The target is the uncharacterized protein MJ0298 from Methanocaldococcus jannaschii.

Target sequence: MKALILYKSIHHKNTEKIAKTIADELNADIYNIDKVSPDIIENYDLIGFGSGIYFGKHHKSIFKFLDKISKTNKKAFIFSTAGFPFLKSMFHKELRDKLKSKGFEILGEFCCKGYHTYGIFKLFGGLNKNHPNEDDIKKAKEFAKSILKN

Starting minibinder: GIEEAIDKNFKKILKYYKYLKKKGYEKEAGSTEKDFEKLYKKIKKSKNKKKIAKRLKEFAEAISVAIAEGQLKFAAQIIKEFAKQIDEIAKQ

Predicted structure:
């Protein structure tokens, strides 16, 4: 199964670090979603989509990319970095729904803490400083292994 | 202990809900005060109180942060998720 990971990472490279970890485990190609044409997905069987969480959902770049593709029957997985990972189900809802509407089969979803300096937290040195950490990386590897078993 | 932590954080979340309701976000919160009363009774009967106590603390913090950042609609949506997750844990 040929895998591709498309990510958007803005601050502190939180999501990029997780994306690279998953890509290494899956032996996947990896690109910043802003740097590739939507046609790239035609070369792959499995597409991972990930970003930081902003205002309760993935970065708009992910959705703009998906708006430009035709319906497919490919497989996908979703990942994110967030201030409060226990809210993963809520944060991933819009992307999950969008991928399903495009015909993707979603194999799994992953979320871990990311270092966030947005808003009031900038005054207090940020939220989740030093995340993603070694334990988050371990969990990302375990997630990638679970995707391979599908 | 665990009972005190549950009561403290549940009261905080209820207080945040009432504030958001007053600001016009009751629909986004997906809950009524009567729904909160029913949920509290489920919590008191649950055998998963340690897990519930931890999750209540996490929800109280997340809602507080969203309110402090002026994200009132988002804070209400977190309350909707709160009701869902706590109900699921209480059933286990």
């Amino acid at each position: 199964m040929k895998a591709l990971i498309l990510y958007k990472s803005i601050h502190h490279k939180n999501t990029e670090k997780i994306a690279k970890t998953i890509a290494d485990e899956l032996n996947a190609d990896i690109y910043n979603i802003d740097k590739v044409s939507p046609d790239i997905i035609e070369n792959y069987d499995l597409i991972g989509f990930g970003s930081g969480i902003y205002f309760g959902k993935h970065h708009k770049s992910i959705f703009k990319f998906l708006d430009k593709i035709s319906k497919t029957n490919k497989k996908a997985f979703i990942f994110s970095t967030a201030g409060f990972p226990f809210l993963k189900s809520m944060f991933h809802k819009e992307l999950r729904d969008k991928l399903k509407s495009k015909g993707f089969e979603i194999l799994g979803e992953f979320c871990c803490k990311g270092y966030h300096t947005y808003g009031i937290f900038k005054l207090f040195g940020g939220l989740n400083k030093n995340h993603p950490n070694e334990d988050d990386i371990k969990k990302a590897k375990e997630f990638a292994k679970s995707i391979l078993k599908n | 202990g665990i009972e005190e932590a549950i009561d403290k954080n549940f009261k905080k979340i209820l207080k945040y809900y009432k504030y958001l309701k007053k600001k016009g976000y009751e629909k986004e919160a997906g809950s009524t005060e009567k729904d909160f009363e029913k949920l509290y009774k489920k919590i008191k009967k649950s055998k998963n109180k340690k897990k519930i106590a931890k999750r209540l603390k996490e929800f109280a913090e997340a809602i507080s942060v969203a309110i402090a950042e002026g994200q009132l609609k988002f804070a209400a949506q977190i309350i909707k998720e709160f009701a869902k997750q706590i109900d699921e844990i209480a059933k286990q």

All structures and outcomes here are computed, not measured in an assay.

## Trial 1

Problem: Does E61F make the binder stick better to the target?

Solution: Yes, it improves predicted binding. On binder helix 4, both the old glutamate and the new phenylalanine lie against target F84. A nonpolar neighbour probably suits that ring better than a charged one. This variant becomes the current lead, although binder A62 loses contact with target F86.

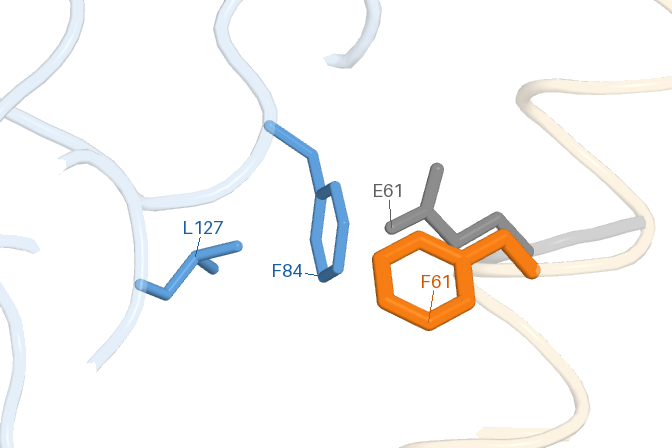
E61F beside target F84 and L127, with the old side chain gray, the new one orange and target residues blue. These views use one predicted model apiece and draw its polar contacts as dashes; some don't hold up in repeat predictions, and the text doesn't count them.

## Trial 2

Problem: Say we engineer V65F/E69A/A83P/K91S into the current lead. Gain, loss, or no real change?

Solution: A predicted gain. On helix 4, F65 keeps valine's contacts with target F84 and F121 and also reaches L127. Binder E69 rests on target I120, whereas A69 only grazes target F121, and binder A62 regains target F86. Positions 83 and 91, on helix 5, make no consistent contact before or after. Broader nonpolar packing may help, but no substitution can be credited alone. All four carry forward.

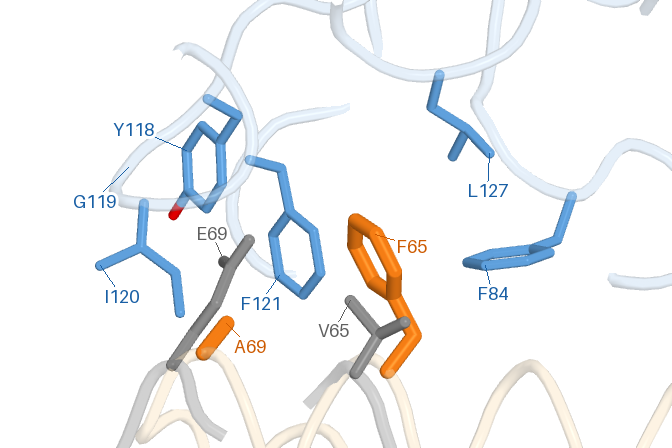
V65F/E69A among target F84, Y118, G119, I120, F121 and L127.

## Trial 3

Problem: By your best estimate, does Q77E strengthen, weaken or preserve binding?

Solution: It preserves it, by this prediction. On helix 5, Q77 only brushes target F55 and M90, and E77 just M90, so the charge may be too peripheral to matter. Binder F65 picks up target Y118 and binder A68 meets target F121, without net benefit. The current lead keeps Q77.

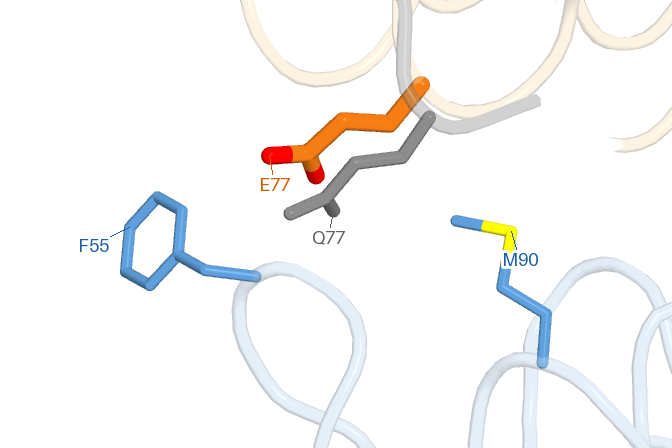
Q77E near target F55 and M90.

## Trial 4

Problem: What would you expect if F65T were applied to the current lead?

Solution: Expect roughly unchanged binding. Threonine gives up target L127 but still sits against F84 and F121, suggesting that neither a ring nor the longer reach is essential here. The current lead retains F65.

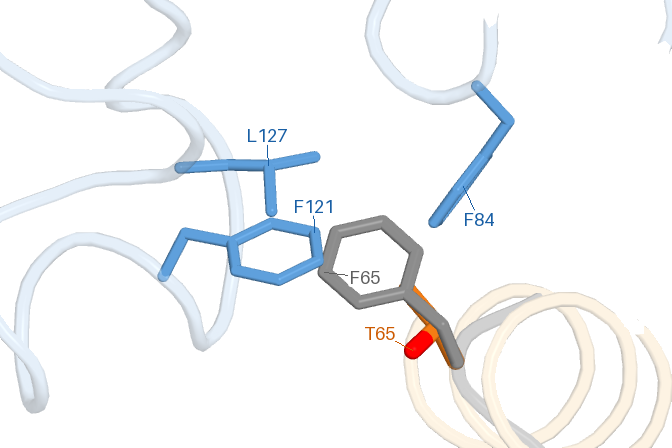
F65T with target F84, F121 and L127.

## Trial 5

Problem: The F65H variant and the current lead bind about equally. True or false?

Solution: False; the variant is predicted to bind worse. Histidine keeps target F121 but loses F84 and L127. Since threonine does without L127, the likelier cost is losing F84, perhaps because the polar ring fits poorly between the target's phenylalanines. The substitution is dropped.

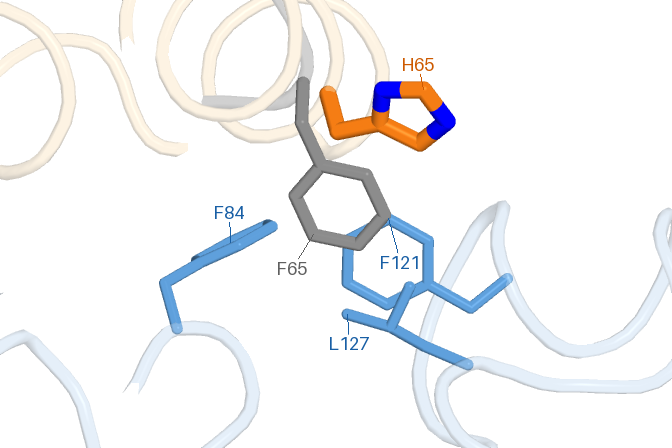
F65H with target F84, F121 and L127.

## Trial 6

Problem: Does the E58W variant retain less affinity than the current lead?

Solution: Yes, its predicted affinity is lower. Either side chain at this helix 4 position leans on target F86, and binder A68 and F74 even gain target F121 and F55, respectively. The contacts do not explain the decline. E58 stays.

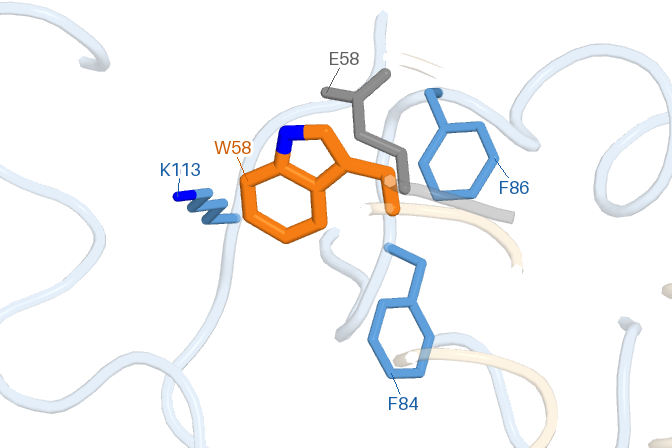
E58W near target F84, F86 and K113.

## Trial 7

Problem: Does E58V/F59Y/F65W/F74K give the binder a better hold on the target?

Solution: No, predicted binding is far worse. In the current lead, E58 meets target F86, F59 meets target F86 and L87, and F65 spans target F84, F121 and L127. Binder F74, on helix 5, lies against target G56, M90 and F91. The variant cannot be placed reliably, so its contacts are unknown. A charge at 74 or a hydroxyl at 59 could be costly in these nonpolar surroundings, but neither is tested alone. None of the four is kept.

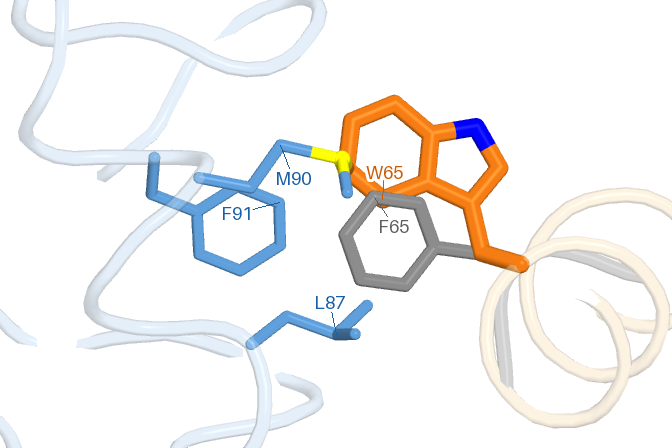
F65W near target L87, M90 and F91, with the old binder laid onto the new pose.

## Trial 8

Problem: Say we introduce F61A. Gain, loss, or no real change in binding?

Solution: No real change is predicted. Alanine scarcely reaches target F84. Meanwhile, binder F65 trades target F121 for F124, and binder A68 and A69 gain target F124 and I120, respectively. The ring at 61 seems dispensable, so the benefit of E61F may come mostly from removing glutamate. The current lead keeps F61.

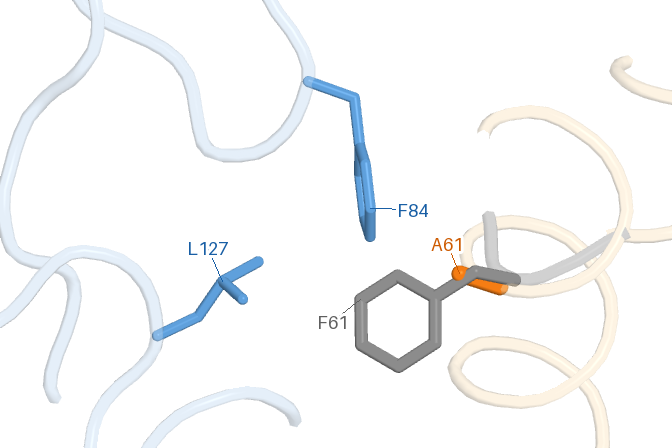
F61A beside target F84 and L127.

## Trial 9

Problem: Would you estimate that E58Q/F65H/F74L/Q77M strengthens, weakens or preserves binding?

Solution: It preserves it, as modelled. Binder Q58 still meets target F86, H65 again holds only target F121, and A68 gains target I120. Binder L74 merely skims target F55, G56 and M90, and M77 grazes target M90. Because F65H alone is unfavorable, something among the other substitutions probably compensates, though this trial cannot say which. The current lead stands.

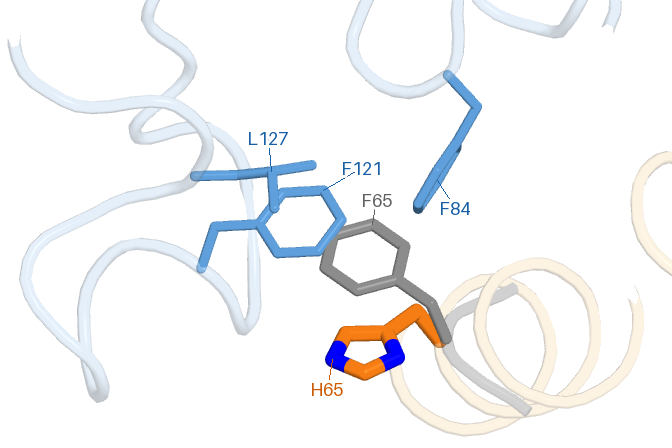
F65H, one of this trial's substitutions, with target F84, F121 and L127.

## Trial 10

Problem: What would you expect from F65E?

Solution: Expect weaker binding. Like histidine, glutamate keeps target F121 while losing F84 and L127. Binder F74 also loses target M90, although A69 gains target I120. A carboxylate is costly to withdraw from water, which may explain its poor fit in this nonpolar patch. F65 remains.

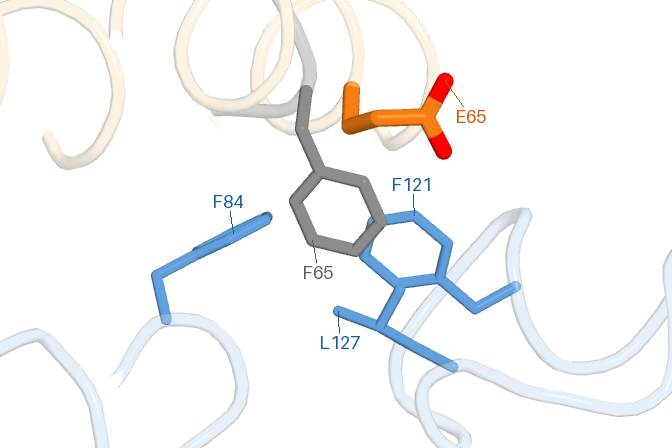
F65E with target F84, F121 and L127.

## Trial 11

Problem: The F61M variant binds about as well as the current lead. True or false?

Solution: True, according to the prediction. Methionine, flexible and nonpolar, maintains the contact with target F84. Binder F65 exchanges target F121 and L127 for L123, and A62 loses target F86, while binder Q71 and F74 gain target F121 and I120, respectively. Position 61 appears to accept nonpolar side chains of various shapes. The current lead is unchanged.

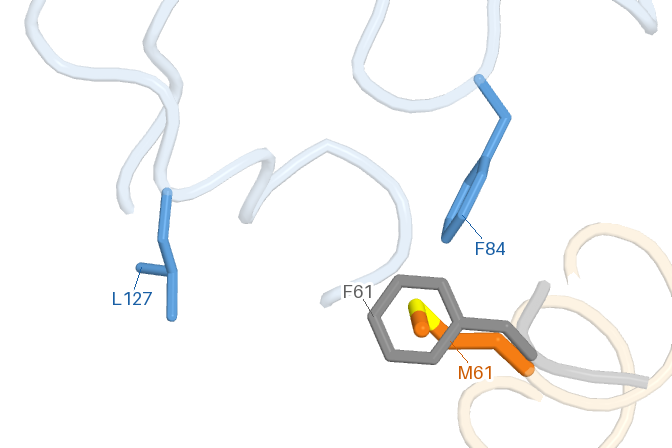
F61M beside target F84 and L127.

## Trial 12

Problem: Does the F61E/F65E/F74L/Q77G variant have less affinity than the current lead?

Solution: Yes, it is computed to have less. Binder E61 hardly reaches target F84, and E65 leaves the usual partners for target L123. Binder L74 meets target F124, while G77 only grazes target M90. Binder A69 and Q71 gain target I120, with A69 also reaching target L123, but binder A62 and E81 lose target F86 and M90, respectively. Earlier trials make the two glutamates plausible causes, though their share is not isolated here. The set is discarded.

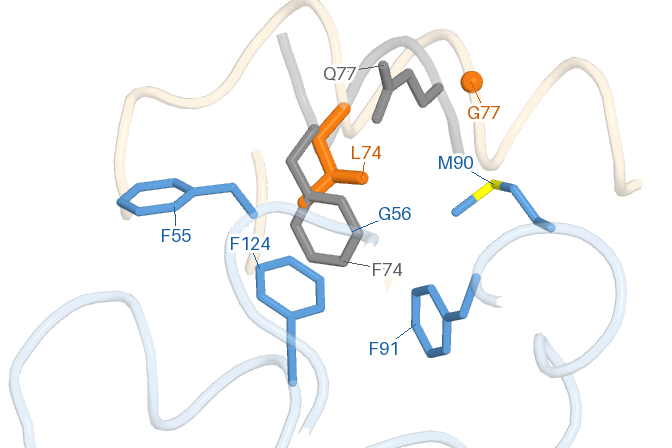
F74L/Q77G among target F55, G56, M90, F91 and F124.

## Trial 13

Problem: Does F65W make the binder stick better?

Solution: No, predicted binding stays roughly where it is. Tryptophan holds target F84 and F121 and swaps L127 for F124. Among single substitutions at 65, those that keep target F84 are tolerated and those that lose it fare worse, suggesting that this contact matters more than size. The current lead keeps F65.

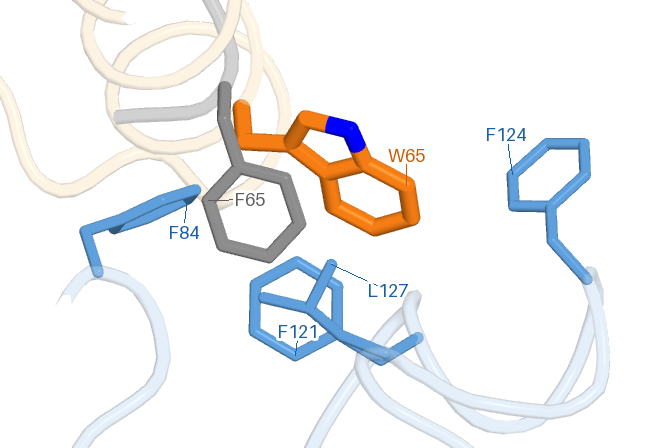
F65W with target F84, F121, F124 and L127.

## Trial 14

Problem: Say we make F74L on its own. Gain, loss, or no real change?

Solution: A gain in predicted binding. Phenylalanine presses against target G56, M90 and F91, whereas leucine only brushes F55, G56 and M90. Binder A69 also gains target Y118. The smaller nonpolar side chain may let the helices settle more comfortably. That benefit could offset F65H in trial 9 yet be outweighed in trial 12. L74 joins the current lead.

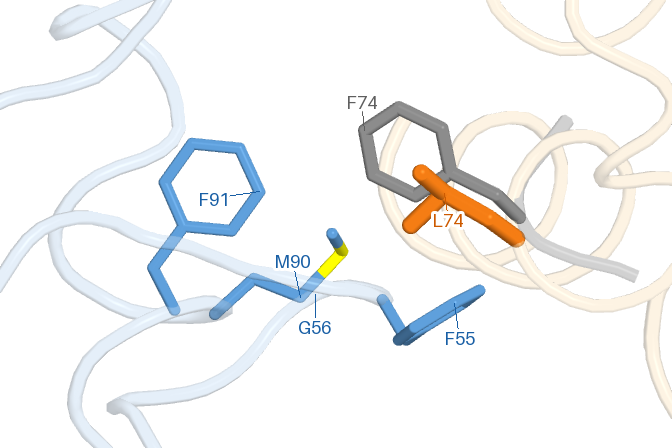
F74L among target F55, G56, M90 and F91.

## Trial 15

Problem: What is your estimate for I78M: does it strengthen, weaken or preserve binding?

Solution: It strengthens it slightly, by this prediction. On helix 5, isoleucine contacts target L87 and M90, while methionine keeps only L87, and binder A69 loses target Y118. An unbranched chain may fit more easily, but the contacts offer no clear reason for the small gain. M78 carries forward.

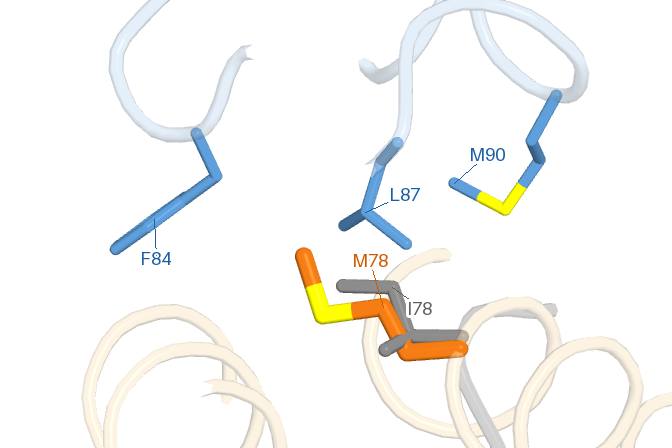
I78M near target F84, L87 and M90.

## Trial 16

Problem: What would you expect from F61A now that the current lead carries L74 and M78?

Solution: Expect roughly unchanged binding. Here F61 rests on target F84 and L127, while alanine just skims F84. Binder F65 and A68 both move from target F121 to F124, and F65 adds target I120. As in trial 8, this rearrangement may make up for the missing ring. F61 stays.

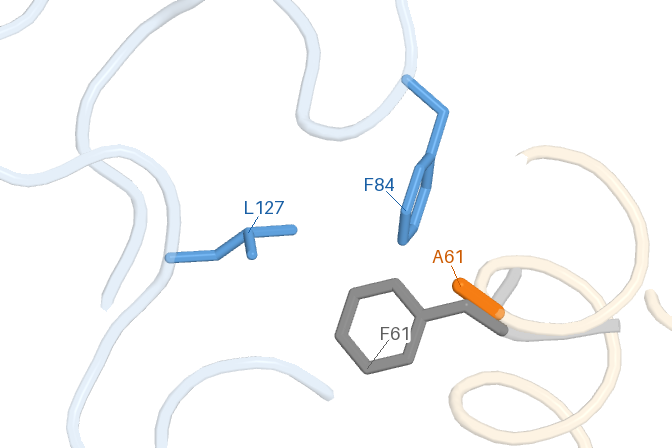
F61A beside target F84 and L127.

## Trial 17

Problem: The A68F variant and the current lead bind about equally. True or false?

Solution: True, their modelled binding is similar. Alanine at this helix 4 position already touches target F121, and phenylalanine finds no further partner, so the extra bulk seems to add little. Binder A69 regains target Y118 without a clear benefit. The current lead keeps A68.

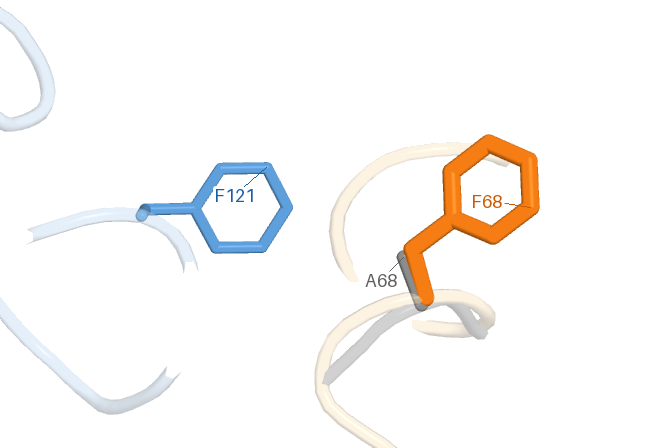
A68F beside target F121.

## What the target wants

The best design carries E61F/V65F/E69A/F74L/I78M/A83P/K91S: GIEEAIDKNFKKILKYYKYLKKKGYEKEAGSTEKDFEKLYKKIKKSKNKKKIAKRLKEFAFAISFAIAAGQLKLAAQMIKEFPKQIDEIASQ

Its predicted binding is far better than that of the starting design, with moderate confidence in the modelled interface.

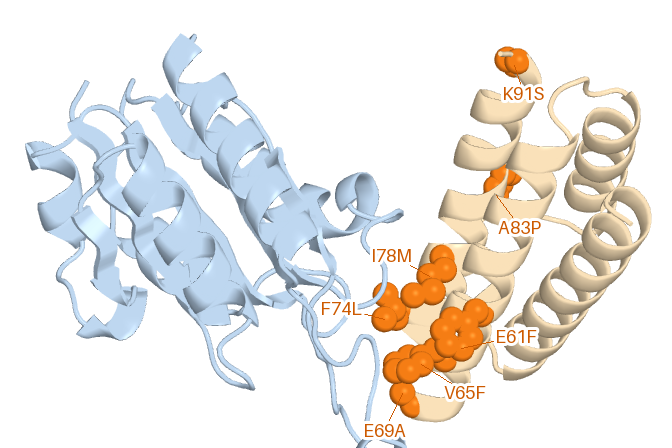
The whole final complex, with the target pale blue, the binder pale orange and side chains that differ from the start as orange spheres.

The predictions favor a largely nonpolar face on binder helix 4. F59 and A62, flanked by R55 and E58, cover target F86, while F61, F65 and A68 together cover target F84, F121 and L127. The binder's loop residue Q71 meets target F55. On helix 5, M78 meets target L87, E81 meets target M90, and Q85 hydrogen-bonds to the backbone of target F86. Several of these positions are never varied, so their preferences remain untested.

At binder position 61, the predictions favor phenylalanine, methionine or alanine over glutamate. At 65 they favor a side chain that stays against target F84, as phenylalanine, threonine and tryptophan do. They prefer leucine to phenylalanine at 74 and, slightly, methionine to isoleucine at 78. They disfavor histidine or glutamate at 65 and tryptophan at 58, and show no reward for a ring at 68 or a negative charge at 77.